Designing a minibinder for an HxlR family regulator

The target is an HxlR family transcriptional regulator from Actinoplanes.

Target sequence: MAVTTKELCSVRRDVLGHVGGKWSSLVLILLETGPRRYSEIHRSSQINQRMLTLSLHQLERDGLVARSAGNTDYELTEAGRSLVEVIKSLISWTDRHYDHIVVSRDRHATATSNASAMSAGRDNSAM

Starting binder sequence: MSEEEKEEEKKEGLKIYKKIAKPFKKIVDKFEKRKEEEIKKLREKKKKTKDEKEKKKLQEKIDDIEDGITEFLLRIIETLDDIWEILFNQ

Backbone model:
């Protein structure tokens, strides 16, 4: 069975988009504790209704969430639960490298900084 | 088909898609505004109601309206996805 490079890249981009997407990753994490109807997700996430609906549609299309038969509750599929573990790992990685990332950002801002950035208090030690 | 012809066909398909999609945006905007006003009135009524059983009924109405908005939006999204497929996949 031949899977083209374009197909593989497209699926990879879509899934990476769910992990890095502000709305999709939040929805996946909210569903970890159990099925929720739309209104519950909306109240918990404060995502505007159009963006939440689109995120749920895309997650359902990709088989990461599903609705029970005759039911409006959304729940994680097995693949969705696995992806939540990847999201948690990424969060952990980010937490471990937080100081390094912030220091690196400050160094890159220094040479071309304007006067307003200079006044902003760039010393990460104040964190 | 040449690269120029493929690019021109894609550009024309995008023009057609945008013309078809524009009225749907207006319909969605109007529908959402009306439903948000309905929800607002129910929330105000819920705040004034002291009976806990009536508060629960009002909250269920709000939840049902929100679920209904999502179902309407999903139908619109699915319709636009179908139109996209007609224009770009055949």
């Amino acid at each position: 069975m031949a899977v083209t490079t374009k197909e593989l890249c497209s699926v990879r981009r879509d899934v990476l988009g769910h992990v890095g997407g502000k709305w999709s990753s939040l929805v996946l994490i909210l569903l970890e504790t159990g099925p929720r109807r739309y209104s519950e997700i909306h109240r918990s996430s404060q995502i505007n209704q159009r963006m939440l609906t689109l995120s749920l549609h895309q997650l359902e299309r990709d088989g990461l969430v599903a609705r029970s038969a005759g039911n409006t509750d959304y729940e994680l599929t097995e693949a969705g639960r696995s992806l939540v573990e990847v999201i948690k790992s990424l969060i952990s990685w980010t937490d471990r490298h937080y100081d390094h990332i912030v220091v690196s950002r400050d160094r890159h801002a220094t040479a071309t900084s304007n006067a307003s950035a200079m006044s902003a208090g760039r010393d990460n030690s104040a964190m | 088909m040449s690269e120029e012809e493929k690019e021109e066909e894609k550009k024309e398909g995008l023009k057609i898609y945008k013309k078809i999609a524009k009225p749907f945006k207006k319909i969605v905007d109007k529908f959402e505004k009306r439903k948000e006003e309905e929800i607002k009135k129910l929330r105000e009524k819920k705040k004034k109601t002291k009976d806990e059983k009536e508060k629960k009924k009002l909250q269920e109405k709000i939840d049902d309206i929100e679920d209904g908005i999502t179902e309407f939006l999903l139908r619109i999204i699915e319709t636009l996805d179908d139109i996209w497929e007609i224009l770009f996949n055949q």

All structures and binding effects described here are predicted by computation, not measured in a laboratory.

Round one makes the replacements p.Ile77Phe and p.Glu78Arg, and predicted affinity rises. On the binder's second helix, Phe77 keeps isoleucine's contacts with target Leu54 and His57 and also reaches Thr53. Binder Arg78 forms a salt bridge with target Glu60, despite lying near the like-charged Arg67, and binder Asp81 gains one with target Arg61. Broader packing and charge pairing may both contribute. This design becomes the baseline.

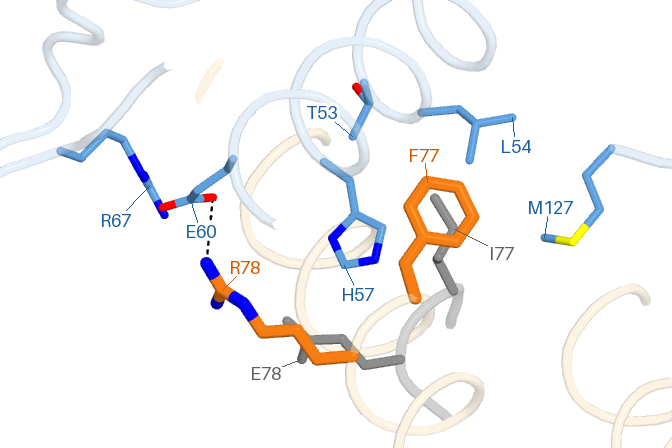
Replacements p.Ile77Phe and p.Glu78Arg near target Thr53, Leu54, His57 and Glu60, with old side chains gray, new ones orange and target residues blue. Each close-up shows one of several predicted models, with close polar atoms joined by dashes; a bond that most other predictions lack is treated as absent in the text.

With p.Glu60Asp, p.Asp67Leu and p.Phe77Met, round two is predicted to bind far worse. No reliable binding arrangement emerges, so we can only reason from the old contacts. Binder Glu60 and Asp67 both pair with target Arg37; one is now shorter and the other uncharged, and the ring at 77 is gone too. The baseline stands.

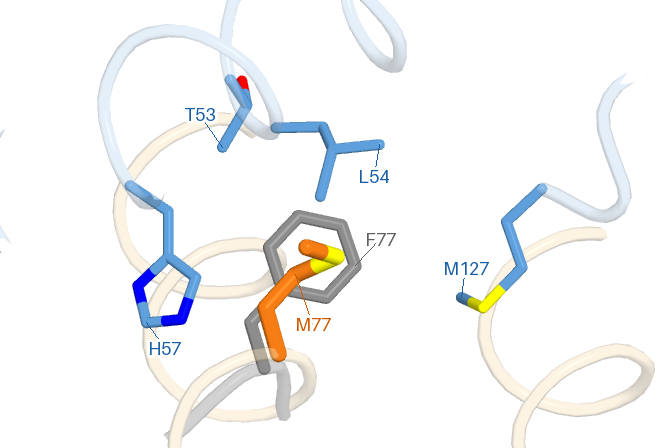
Replacement p.Phe77Met, overlaid on the baseline pose, beside target Thr53, Leu54 and His57.

Round three tries p.Ile69Leu, p.Phe77Tyr and p.Asp81Glu, and predicted affinity falls sharply. These look conservative, yet the model cannot place the binder with confidence. In the baseline, Ile69 rests against target Gln49, while Asp81 engages target His57 and Arg61. A longer acid might spoil that geometry, but we cannot separate the three effects, and none is kept.

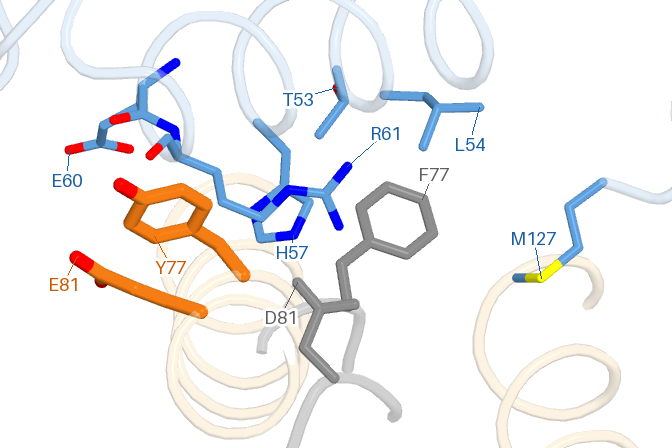
Replacements p.Phe77Tyr and p.Asp81Glu, overlaid on the baseline pose, near target Leu54, His57 and Arg61.

Round four brings p.Val28Ile, p.Glu66Asp and p.Thr70His, and the design is predicted to bind far better. Binder His70 gives up threonine's hydrogen bond to target Gln49, but bonds to Thr53 and Tyr74 and extends its packing from Tyr38 and Thr53 to Leu56 and Tyr74. A polar ring plausibly suits this mix of hydroxyls and nonpolar surface. Binder Asp66 keeps the hydrogen bond to target His42 and adds one to Gln49. On the first helix, Ile28 lies against target Arg50, which valine only grazed. All three enter the baseline and share the credit.

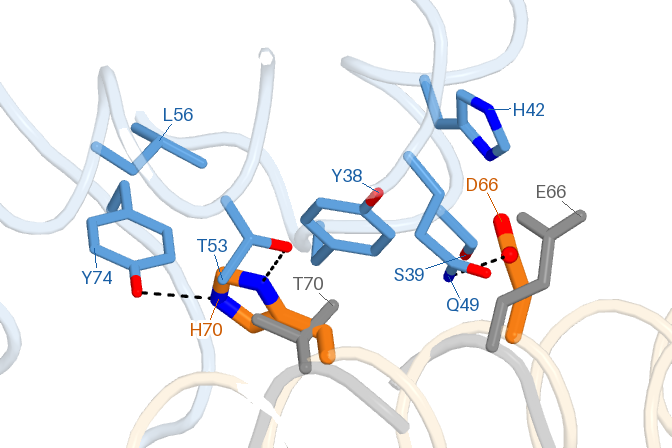
Replacements p.Thr70His and p.Glu66Asp among target Tyr38, His42, Gln49, Thr53 and Tyr74.

In round five, p.Met1Pro, p.Gly68Glu and p.Arg78Tyr leave predicted affinity essentially unchanged. Binder positions 1 and 68 have no lasting target contact before or after. Tyr78 trades the salt bridge with target Glu60 for packing on His57, suggesting that the bridge is dispensable. We keep the baseline.

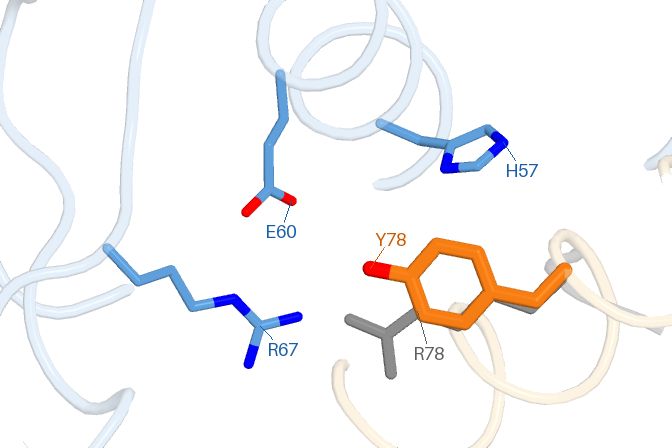
Replacement p.Arg78Tyr near target His57, Glu60 and Arg67.

Round six combines p.Ile28Tyr and p.Asp67Ala, and predicted affinity drops steeply, with no dependable pose. Alanine cannot supply binder Asp67's salt bridge to target Arg37 or its side-chain hydrogen bonds to Ser39. Tyrosine might also crowd target Arg50. Both replacements are discarded.

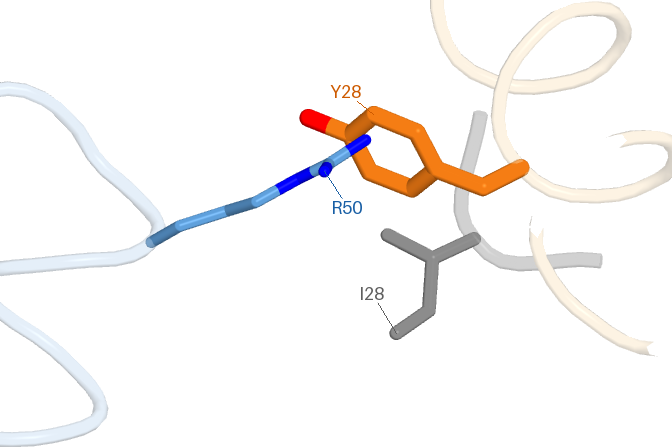
Replacement p.Ile28Tyr, overlaid on the baseline pose, beside target Arg50.

After p.Glu36Asn and p.Glu37Lys in round seven, the design is predicted to bind better. Neither first-helix glutamate had a steady target contact. Asn36 now hydrogen-bonds to target Gln49, a natural pairing of amides, while Lys37 remains unengaged. The new bond may outweigh some lost contacts with target Gln49 and Arg50, though the change in charge could matter too. Both replacements join the baseline.

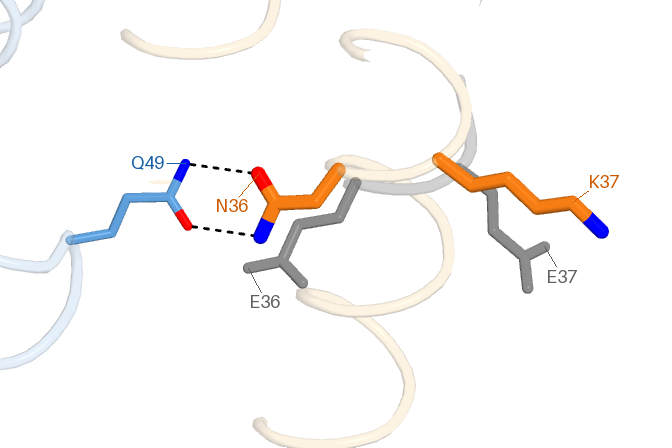
Replacements p.Glu36Asn and p.Glu37Lys, with target Gln49.

Round eight introduces p.Gln59Asn and p.Asp67Leu, and predicted affinity falls a long way. Binder position 59 loses only a glancing contact with target Arg43. Leu67, however, abandons target Arg37 and Ser39 and merely brushes Tyr38 and Arg67. The binder shifts, and its Asp64 also loses target Arg37. This suggests that Asp67 anchors the helix, and the baseline retains it.

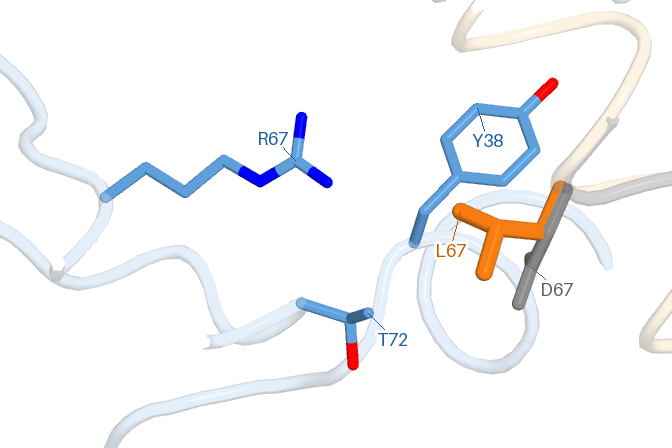
Replacement p.Asp67Leu near target Tyr38 and Arg67, with the old binder overlaid on the new pose.

For round nine, p.Glu60Arg, p.Ile69Thr and p.Asp81Phe give a design predicted to bind much worse. Its placement is uncertain, but binder Arg60 would face target Arg37 with a like charge, and Phe81 cannot form the salt bridge to target Arg61. Thr69 also offers target Gln49 less surface. The baseline holds.

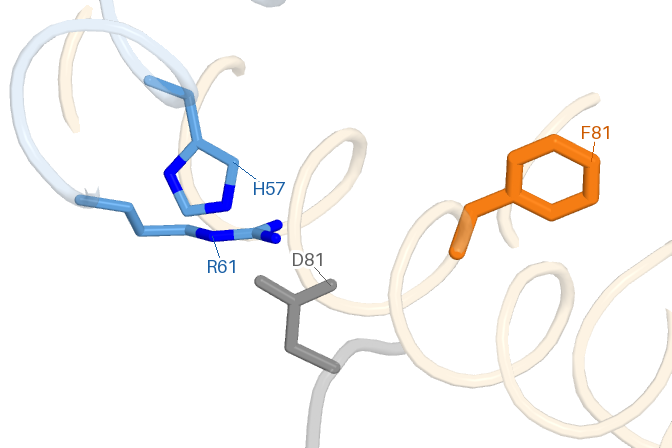
Replacement p.Asp81Phe, overlaid on the baseline pose, near target His57 and Arg61.

Round ten pairs p.Asp63Arg with p.Phe77Lys, and predicted affinity plunges. There is no trustworthy pose to inspect. Binder Asp63 had paired with target Arg43, and Phe77 had covered target Leu54, so repulsion and a poorly buried charge are both possible causes. Neither replacement stays.

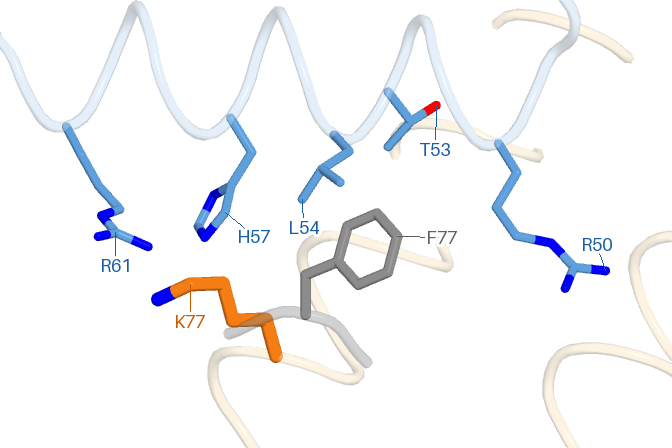
Replacement p.Phe77Lys, overlaid on the baseline pose, near target Thr53, Leu54 and His57.

Round eleven, with p.His70Gln and p.Phe77Leu, is predicted to bind worse. Binder Gln70 still hydrogen-bonds to target Tyr74, but loses the bond to Thr53 and the packing on Leu56 and Tyr74. Leu77 reaches only target His57. The rings apparently cover this surface more fully, and the baseline keeps both.

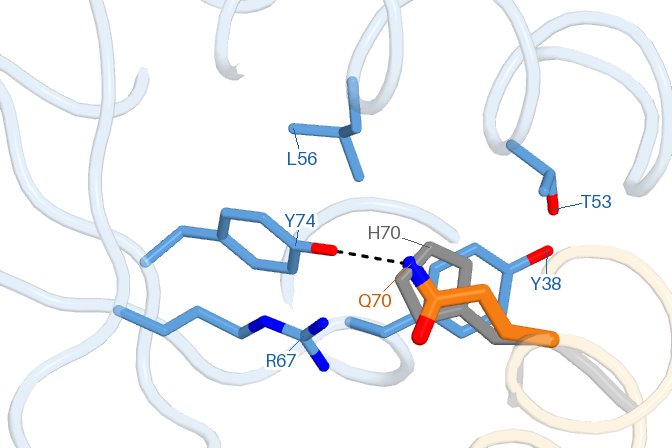
Replacement p.His70Gln among target Tyr38, Thr53, Leu56 and Tyr74.

Round twelve tests p.Gln59Asp and p.Phe77Tyr, and predicted affinity barely moves. Binder Asp59 makes no steady contact. Tyr77 preserves phenylalanine's packing and adds a hydrogen bond to the backbone of target Arg50. Tyrosine can therefore fit, which hints that the other replacements caused round three's fall, although that baseline was different. Nothing is carried forward.

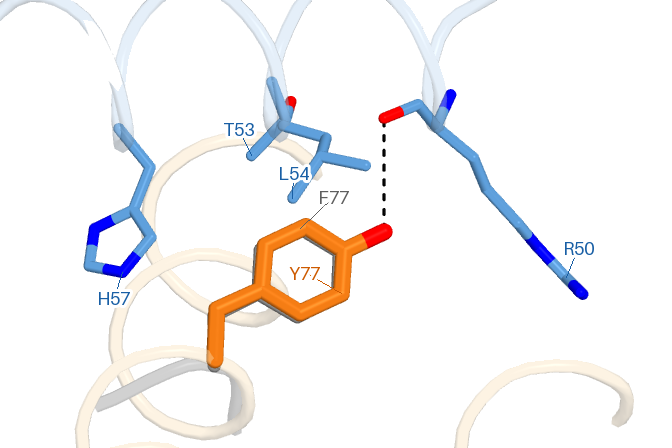
Replacement p.Phe77Tyr beside target Arg50, Thr53, Leu54 and His57.

With p.Asp63Gly and p.Leu73Phe, round thirteen is predicted to bind about as well as the baseline, which remains. Binder position 63 loses its salt bridge with target Arg43, while Phe73 spreads from target Thr53 onto Gln49 and Arg50. The effects may cancel, or both may be small.

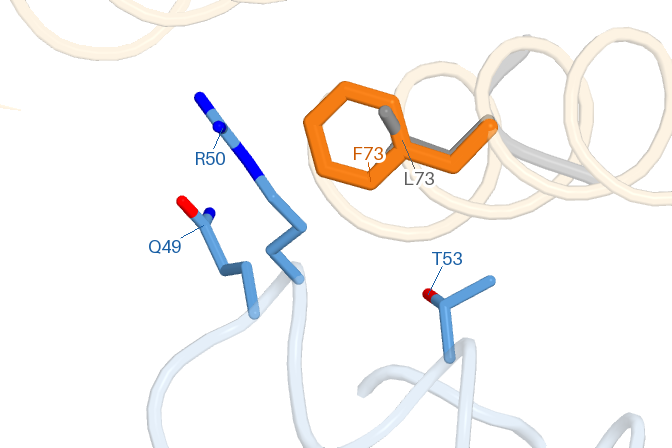
Replacement p.Leu73Phe near target Gln49, Arg50 and Thr53.

In round fourteen, p.His70Gln and p.Asp81Gln make predicted affinity fall heavily, and no convincing pose is found. Binder Gln70 still allowed a pose in round eleven, so suspicion falls on losing Asp81's charge opposite target Arg61, alone or in combination. We stay with the baseline.

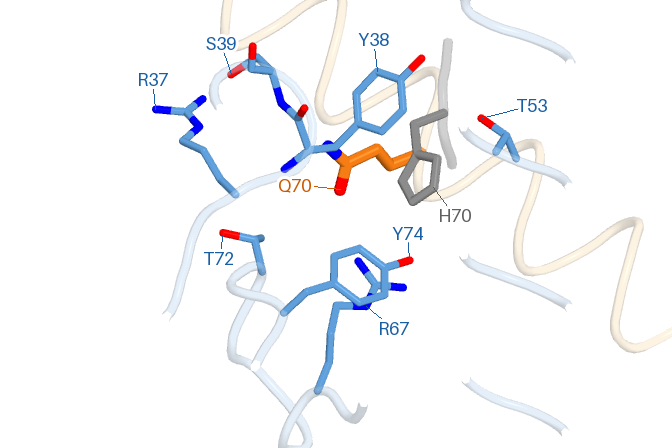
Replacement p.His70Gln, overlaid on the baseline pose, near target Tyr38, Thr53 and Tyr74.

Round fifteen makes p.Glu32Asp and p.Leu73His, with little change in predicted affinity. Binder Asp32 preserves the salt bridge to target Arg50, and His73 touches target Gln49 and Arg50 as well as Thr53. Again, wider contact at 73 brings no net gain, and the baseline is unchanged.

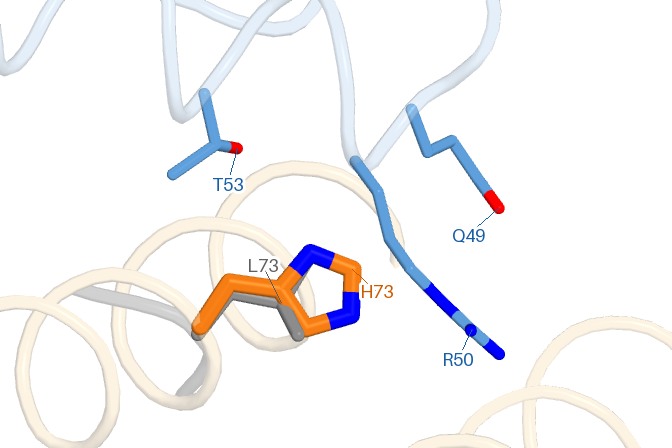
Replacement p.Leu73His near target Gln49, Arg50 and Thr53.

Round sixteen applies p.Glu32Trp, p.Glu71Gln and p.Phe77His, and the design is predicted to bind far worse. The model settles on no clear arrangement. Removing the binder's acids forfeits salt bridges with target Arg50 and Arg67, and histidine puts a more polar ring by target Leu54. Any of these could contribute, and none is adopted.

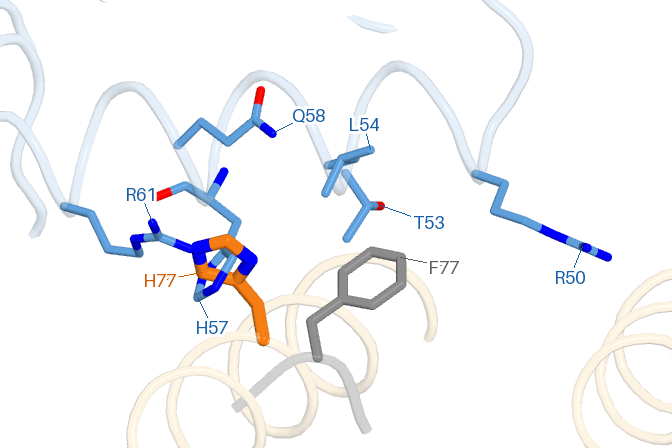
Replacement p.Phe77His, overlaid on the baseline pose, near target Thr53, Leu54 and His57.

The best design overall comes from round seven. It carries p.Val28Ile, p.Glu36Asn, p.Glu37Lys, p.Glu66Asp, p.Thr70His, p.Ile77Phe and p.Glu78Arg, has a confidently modelled interface, and is predicted to bind far better than the start.

Final binder sequence: MSEEEKEEEKKEGLKIYKKIAKPFKKIIDKFEKRKNKEIKKLREKKKKTKDEKEKKKLQEKIDDIDDGIHEFLLRIFRTLDDIWEILFNQ

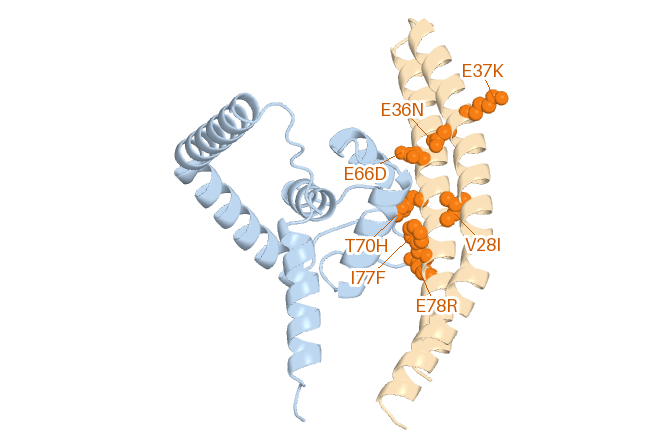
The final complex, with the target pale blue, the binder pale orange and side chains that differ from the start as orange spheres.

So what does this target want? The predictions favor an acidic binder face opposite its arginines: Asp67, Glu60 and Asp64 at target Arg37, Asp81 at Arg61, Glu71 at Arg67, and acids at 29 and 32 by Arg50. Between these, they favor His70 against target Tyr38, Thr53 and Tyr74, and phenylalanine or tyrosine at 77 over Leu54 and His57. Binder Asp66 and Asn36 supply hydrogen bonds to target Gln49, and Ile28 packs against Arg50. Binder positions 59, 73 and 78 appear more forgiving.

Because replacements always come in groups, these preferences remain inferences. The predictions argue most consistently against replacing binder Asp67 or Asp81, and they also discourage putting positive charge opposite the target's arginines at binder positions 60 and 63, or giving up the rings at 70 and 77.